# A nanobody against a DUF371 domain-containing protein

The target, a DUF371 domain-containing protein from Nitrososphaerota: MVQDEVIFYGHPNVQSLHGKTVEITKDEHLTLRGDCIIGVRASKACADLDETLKRRLASNDSVVSIEIMVGSETFVINGRGDERISLQNPHDIVIRKTNFVCPRTLSVRCDKASSDVPRKIVKMLQDKDAKGIFRITIE

The starting nanobody: EVQLVESGGGLVQPGRSLTLSCAASGFTFSNNDMGWYRQAPGKQRELVAAIYKSYIYYADSVKGRFTISRDNAKNSIYLQMNSLRPEDTALYYCAADDRRTDDPYWGQGTQVTVSS

The site consists mostly of target loops, with Glu23, Asp92 and Arg96 contributed by strands. It mixes charged side chains, including Lys20, Asp27 and Arg104, with nonpolar surfaces at Pro90, Phe100 and Pro103. The binder meets it with its three complementarity-determining regions (CDRs) and part of its framework. Numbering is sequential along each chain and follows no antibody scheme.

All structures and effects on binding described here are computed, not measured. Each variant makes one swap in the baseline, meaning the best design so far, and is compared with it.

## The CDR3 loop and CDR2 position 55

Asp103→Lys, in the binder's CDR3, is expected to reduce affinity. The aspartate forms a salt bridge with target Lys20, and the swap would put a positive charge beside that lysine. Repulsion is a plausible cause, although the variant cannot be placed reliably on the target.

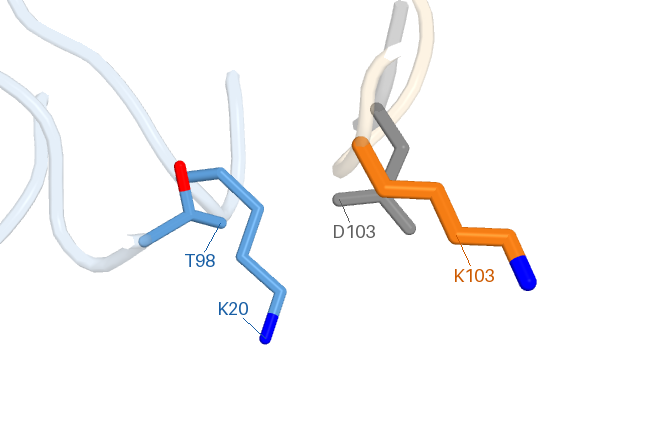
Asp103→Lys, with the old side chain in gray, the new one in orange, and target Lys20 and Thr98 in blue. Only one of the repeated predictions is pictured each time, with dashes for its possible hydrogen bonds; the discussion ignores those that don't recur across predictions.

Tyr55→Ala, in CDR2, is expected to leave affinity about the same. The tyrosine lies against target Gln88, Asn89, Pro90 and Pro103 and hydrogen-bonds to the Gln88 backbone, whereas alanine reaches only Pro90. That so much contact can go suggests that tyrosine pays some offsetting cost here. The baseline keeps Tyr55.

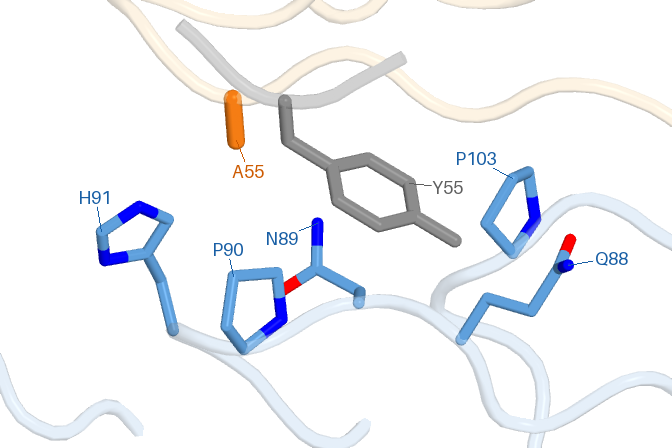
Tyr55→Ala beside target Gln88, Asn89, Pro90, His91 and Pro103.

Reduced affinity is predicted for Arg99→Asn in CDR3. The arginine forms salt bridges with target Glu23 and Asp92, despite lying near the target's positive Arg104. Asparagine is shorter and neutral, so it probably cannot serve these acids, though its own contacts are uncertain.

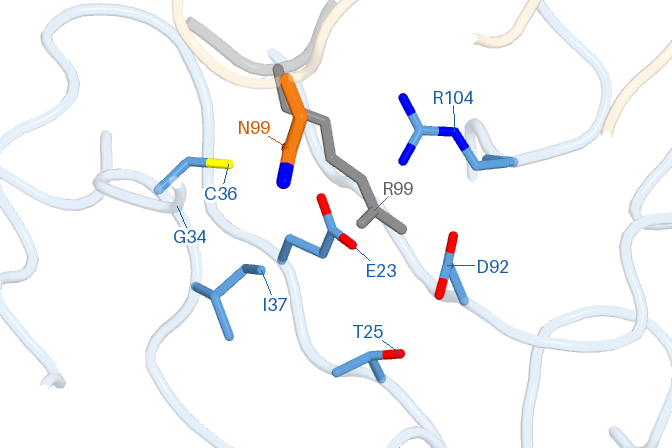
Arg99→Asn among target residues including Glu23, Cys36, Ile37, Asp92 and Arg104.

With Tyr55→Asn, affinity is expected to hold steady. Asparagine gives up most of the ring's contacts but still touches target Pro90 and adds a hydrogen bond to His91. Nearby, binder Tyr52 gains a hydrogen bond to target Asp92, and binder Tyr57 meets target Asn89. Gains and losses seem to balance, and the swap is not carried forward.

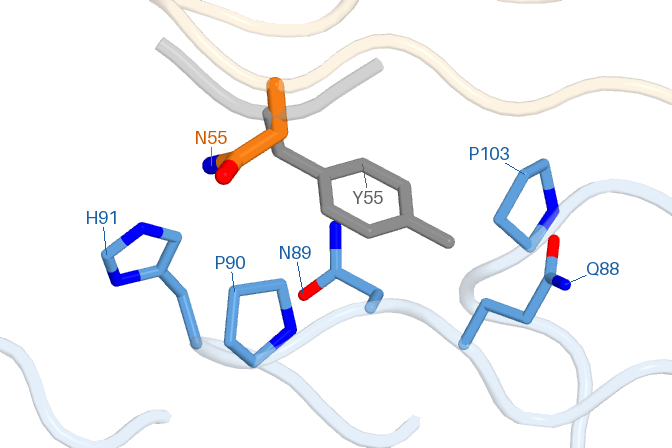
Tyr55→Asn with target Gln88 through His91 and Pro103.

Arg99→Ala is expected to lower affinity. A methyl group has neither the reach nor the charge to pair with target Glu23 and Asp92 as arginine does. No dependable bound structure emerges for this variant, so that explanation rests on what is removed.

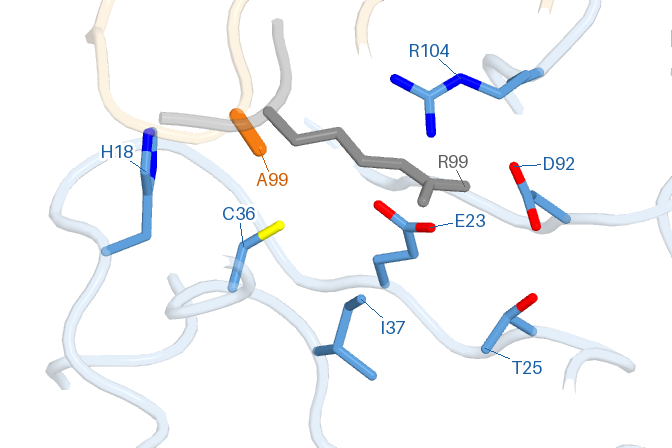
Arg99→Ala among target residues including His18, Glu23, Asp92 and Arg104.

For Pro104→Met in CDR3, the prediction is a large reduction in affinity. The proline rests against target Phe100, as do the binder's framework residues Tyr37 and Trp106. Methionine's placement is unresolved, but a longer side chain may disturb this cluster, and losing proline's backbone restraint may loosen the loop.

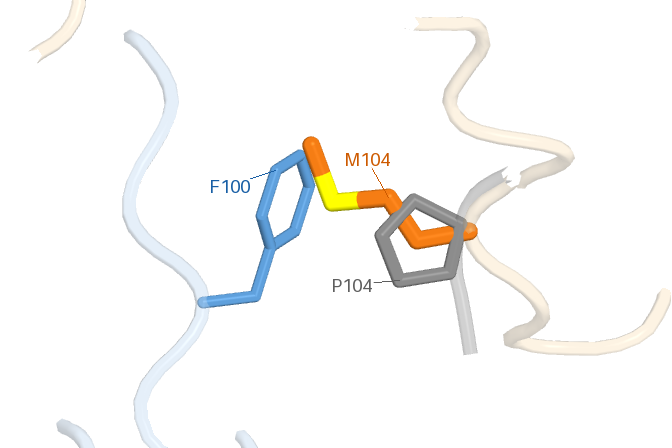
Pro104→Met near target Phe100, with the variant laid onto the baseline's pose.

## CDR3 positions 97 to 102

Asp102→Leu is expected to enhance affinity greatly, and this variant becomes the baseline. Aspartate touches target Lys20 without forming a salt bridge, while leucine covers both Gly19 and Lys20. A branched hydrocarbon probably suits the exposed glycine and the carbon stem of lysine, and it avoids the cost of stripping water from a carboxylate. Other gains may contribute: binder Gln44 meets target Arg84, and binder Tyr52 contacts target Arg104 and hydrogen-bonds to Asp92.

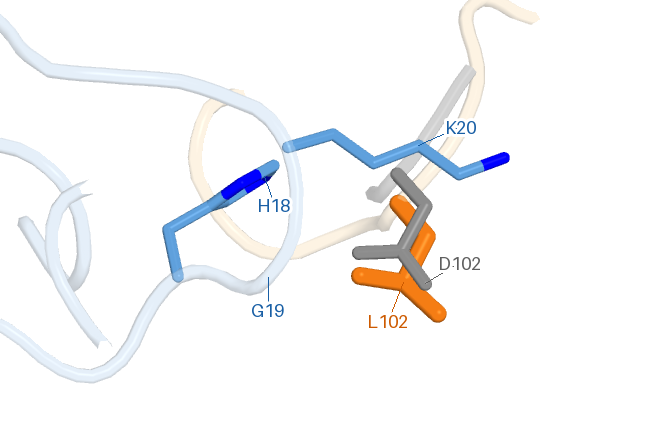
Asp102→Leu beside target His18, Gly19 and Lys20.

Asp97→Ser is expected to reduce affinity sharply. The aspartate forms salt bridges with target Arg96 and Arg104 and touches Phe100, whereas serine only grazes Arg104. The binder shifts on the target, its Tyr52 loses the contacts with target Asp92 and Arg104, and its Arg99 loses a backbone hydrogen bond to target His18. The negative charge therefore appears to help position the wider interface.

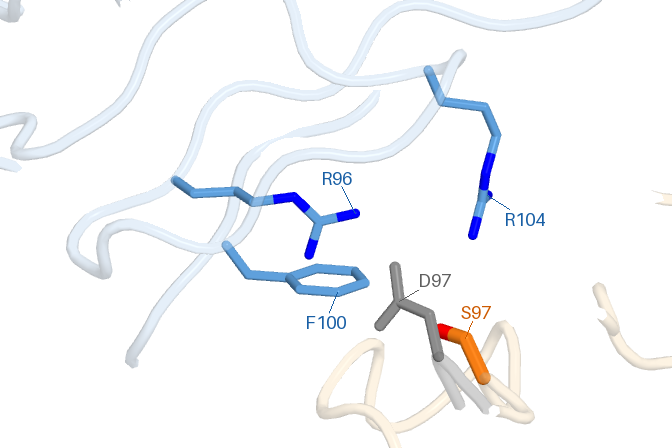
Asp97→Ser with target Arg96, Phe100 and Arg104.

A steep fall in affinity is predicted for Leu102→Phe. The ring retains leucine's contacts with target Gly19 and Lys20 and extends to His18, yet the contacts that binder Gln44 and Tyr52 gain with leucine disappear. The bulkier side chain may alter how the whole nanobody sits, so extra local contact can mislead. Leu102 stays.

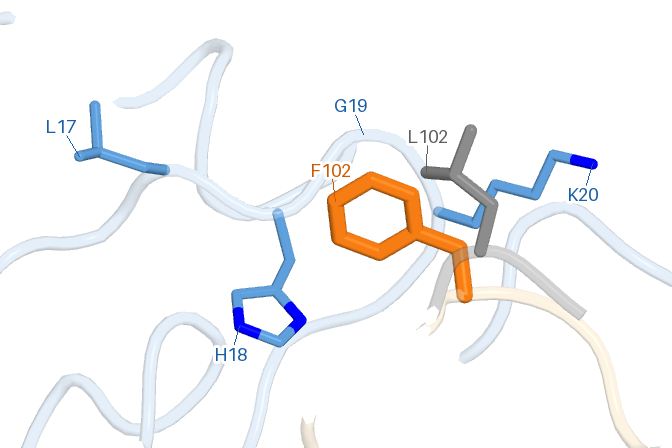
Leu102→Phe beside target Leu17, His18, Gly19 and Lys20.

Arg100→Tyr is expected to make little difference to affinity. The arginine lies against target Arg33, a like charge. Tyrosine removes that pairing, keeps the contact and also reaches target Asp35. However, binder Arg99 loses its backbone hydrogen bond to target His18, and binder Asp103 no longer packs against target Lys20, which may cancel any benefit. The baseline retains Arg100.

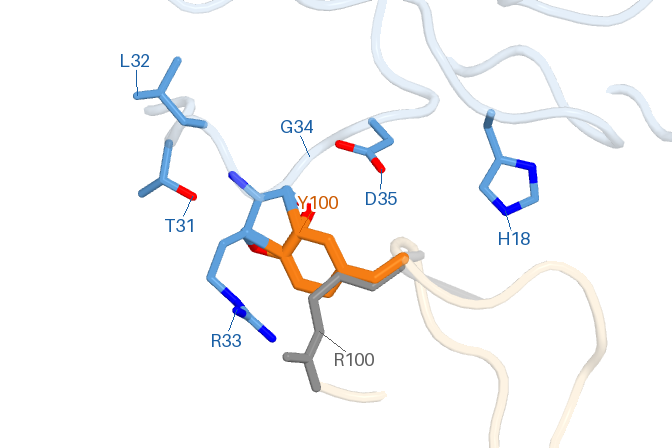
Arg100→Tyr with target His18 and Thr31 through Asp35.

## CDR2 and the target loop around Pro90

Lys53→Arg is expected to enhance affinity, and it joins Leu102 in the baseline. Either side chain forms a salt bridge with target Asp27, but arginine also lies against target His91 and hydrogen-bonds to it. Its broad, flat guanidinium group can engage neighboring partners at once, which apparently outweighs the loss of binder Arg99's backbone hydrogen bond to target His18.

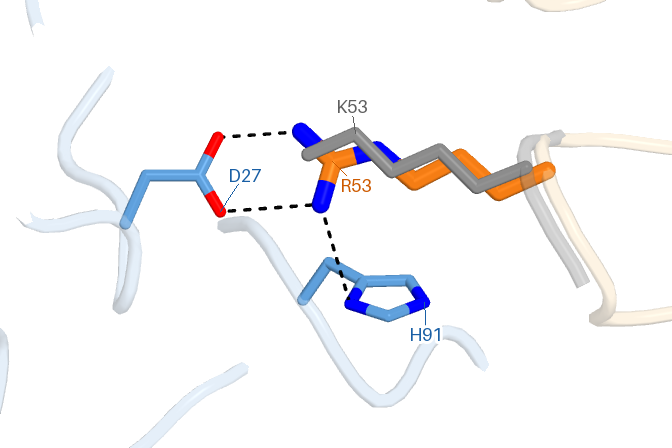
Lys53→Arg with target Asp27 and His91.

Predicted affinity rises with Tyr55→Phe, which is carried into the baseline. Removing the hydroxyl sacrifices hydrogen bonding to target Gln88, while the ring still covers Gln88, Asn89, Pro90 and Pro103. Perhaps those bonds do not repay the cost of taking the hydroxyl out of water. Such a penalty would offset the ring's packing and could explain why alanine and asparagine match tyrosine.

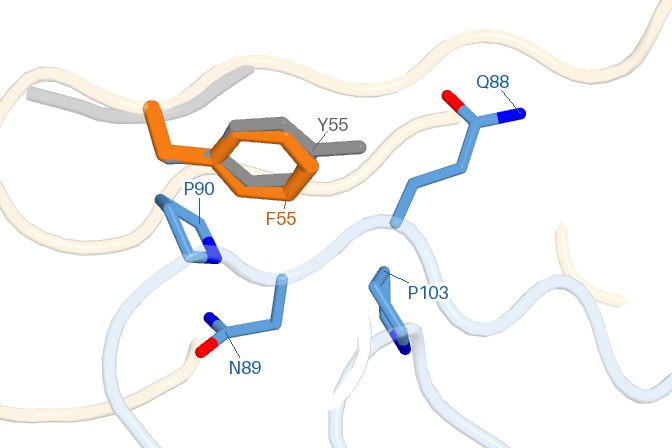
Tyr55→Phe beside target Gln88, Asn89, Pro90 and Pro103.

Phe55→His is expected to reduce affinity. Histidine restores a hydrogen bond to the backbone of target Gln88 but loses contact with Asn89 and Pro103, and binder Gln44 loses its hydrogen bond to target Arg84. Broad nonpolar coverage again seems more valuable here than a polar bond.

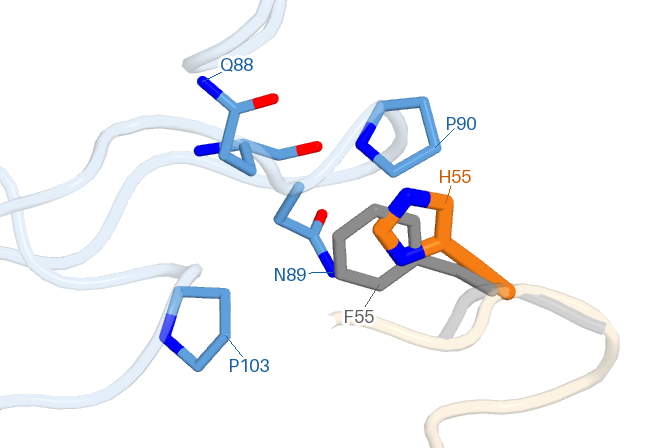
Phe55→His with target Gln88, Asn89, Pro90 and Pro103.

With Phe55→Met, affinity is expected to drop substantially. Methionine keeps target Pro90 and Pro103 but lets go of Gln88 and Asn89, suggesting that a flexible chain is a poor substitute for a flat ring. The contacts do not explain the size of the drop, given that alanine is tolerated in the starting design. Phe55 stays.

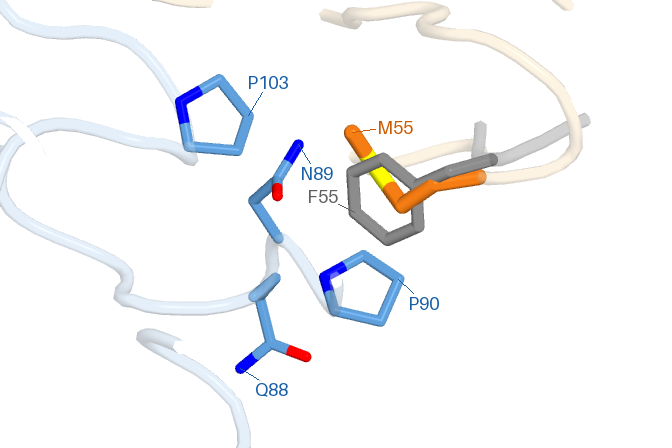
Phe55→Met near target Gln88, Asn89, Pro90 and Pro103.

## The target surfaces around Glu23 and Ser86

Arg99→Asn, now made in the baseline carrying Arg53, Phe55 and Leu102, is expected to reduce affinity greatly. Here arginine lies along target Glu23, Cys36 and Ile37 and forms salt bridges with Glu23 and Asp92. Asparagine makes only glancing contact with this region, and the hydrogen bond from binder Gln44 to target Arg84 is lost. The gains elsewhere do not appear to make this long, positive side chain dispensable.

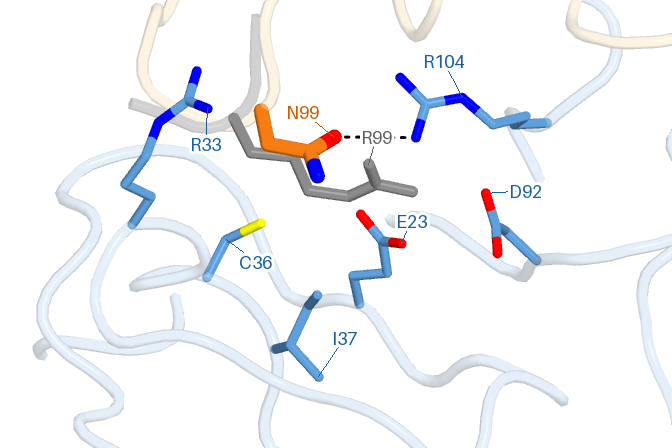
Arg99→Asn with target Glu23, Arg33, Cys36, Ile37, Asp92 and Arg104.

Lower affinity is expected from Tyr57→Leu in CDR2. Tyrosine spans target Ser86, Gln88 and Pro103, while leucine no longer reaches Ser86. Binder Tyr37 also loses its hydrogen bond to the backbone of target Val101, so the longer aromatic side chain may help seat the neighboring framework. The baseline keeps Tyr57.

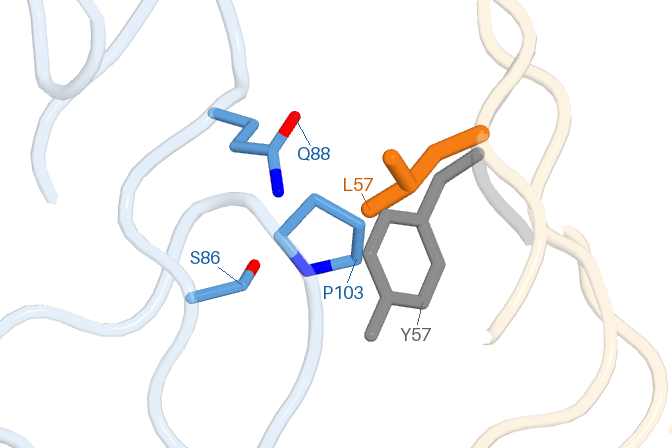
Tyr57→Leu beside target Ser86, Gln88 and Pro103.

## The whole interface

The best design of the series carries Lys53→Arg, Tyr55→Phe and Asp102→Leu. Its interface is modelled with confidence, and together the swaps are expected to enhance affinity greatly over the start.

Its sequence: EVQLVESGGGLVQPGRSLTLSCAASGFTFSNNDMGWYRQAPGKQRELVAAIYRSFIYYADSVKGRFTISRDNAKNSIYLQMNSLRPEDTALYYCAADDRRTLDPYWGQGTQVTVSS

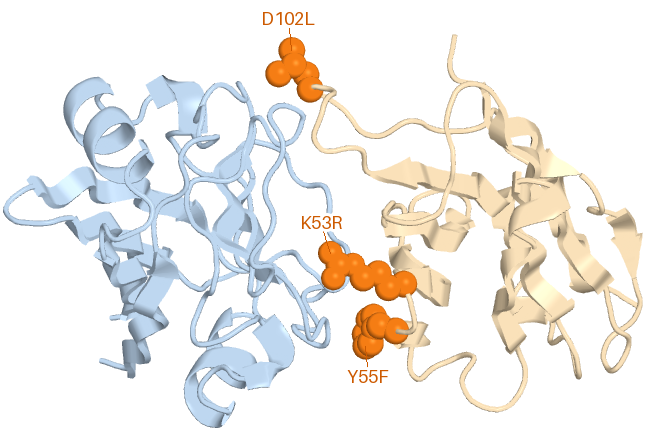
The final complex, with the target in pale blue, the binder in pale orange, and the side chains that differ from the start as orange spheres.

For this target, the predictions favor a binder whose charges complement the site. In CDR3, that means Asp97 facing target Arg96 and Arg104, Arg99 reaching target Glu23 and Asp92, and Asp103 pairing with target Lys20. In CDR2, they prefer arginine at position 53, where it engages both Asp27 and His91 of the target.

Around these charges, they favor closely fitted shapes: leucine at binder position 102 against target Gly19 and Lys20, proline at 104 against target Phe100, phenylalanine at 55 across the target's Pro90 loop and Pro103, and tyrosine at 57 extending to target Ser86. Binder position 100 is more permissive, accepting arginine or tyrosine.

The predictions argue against short neutral side chains at binder positions 97 and 99, charge reversal at 103, methionine at 55 or 104, and leucine at 57. They also disfavor aspartate or a bulky phenylalanine at 102, and trading the nonpolar ring at 55 for a hydrogen-bonding side chain.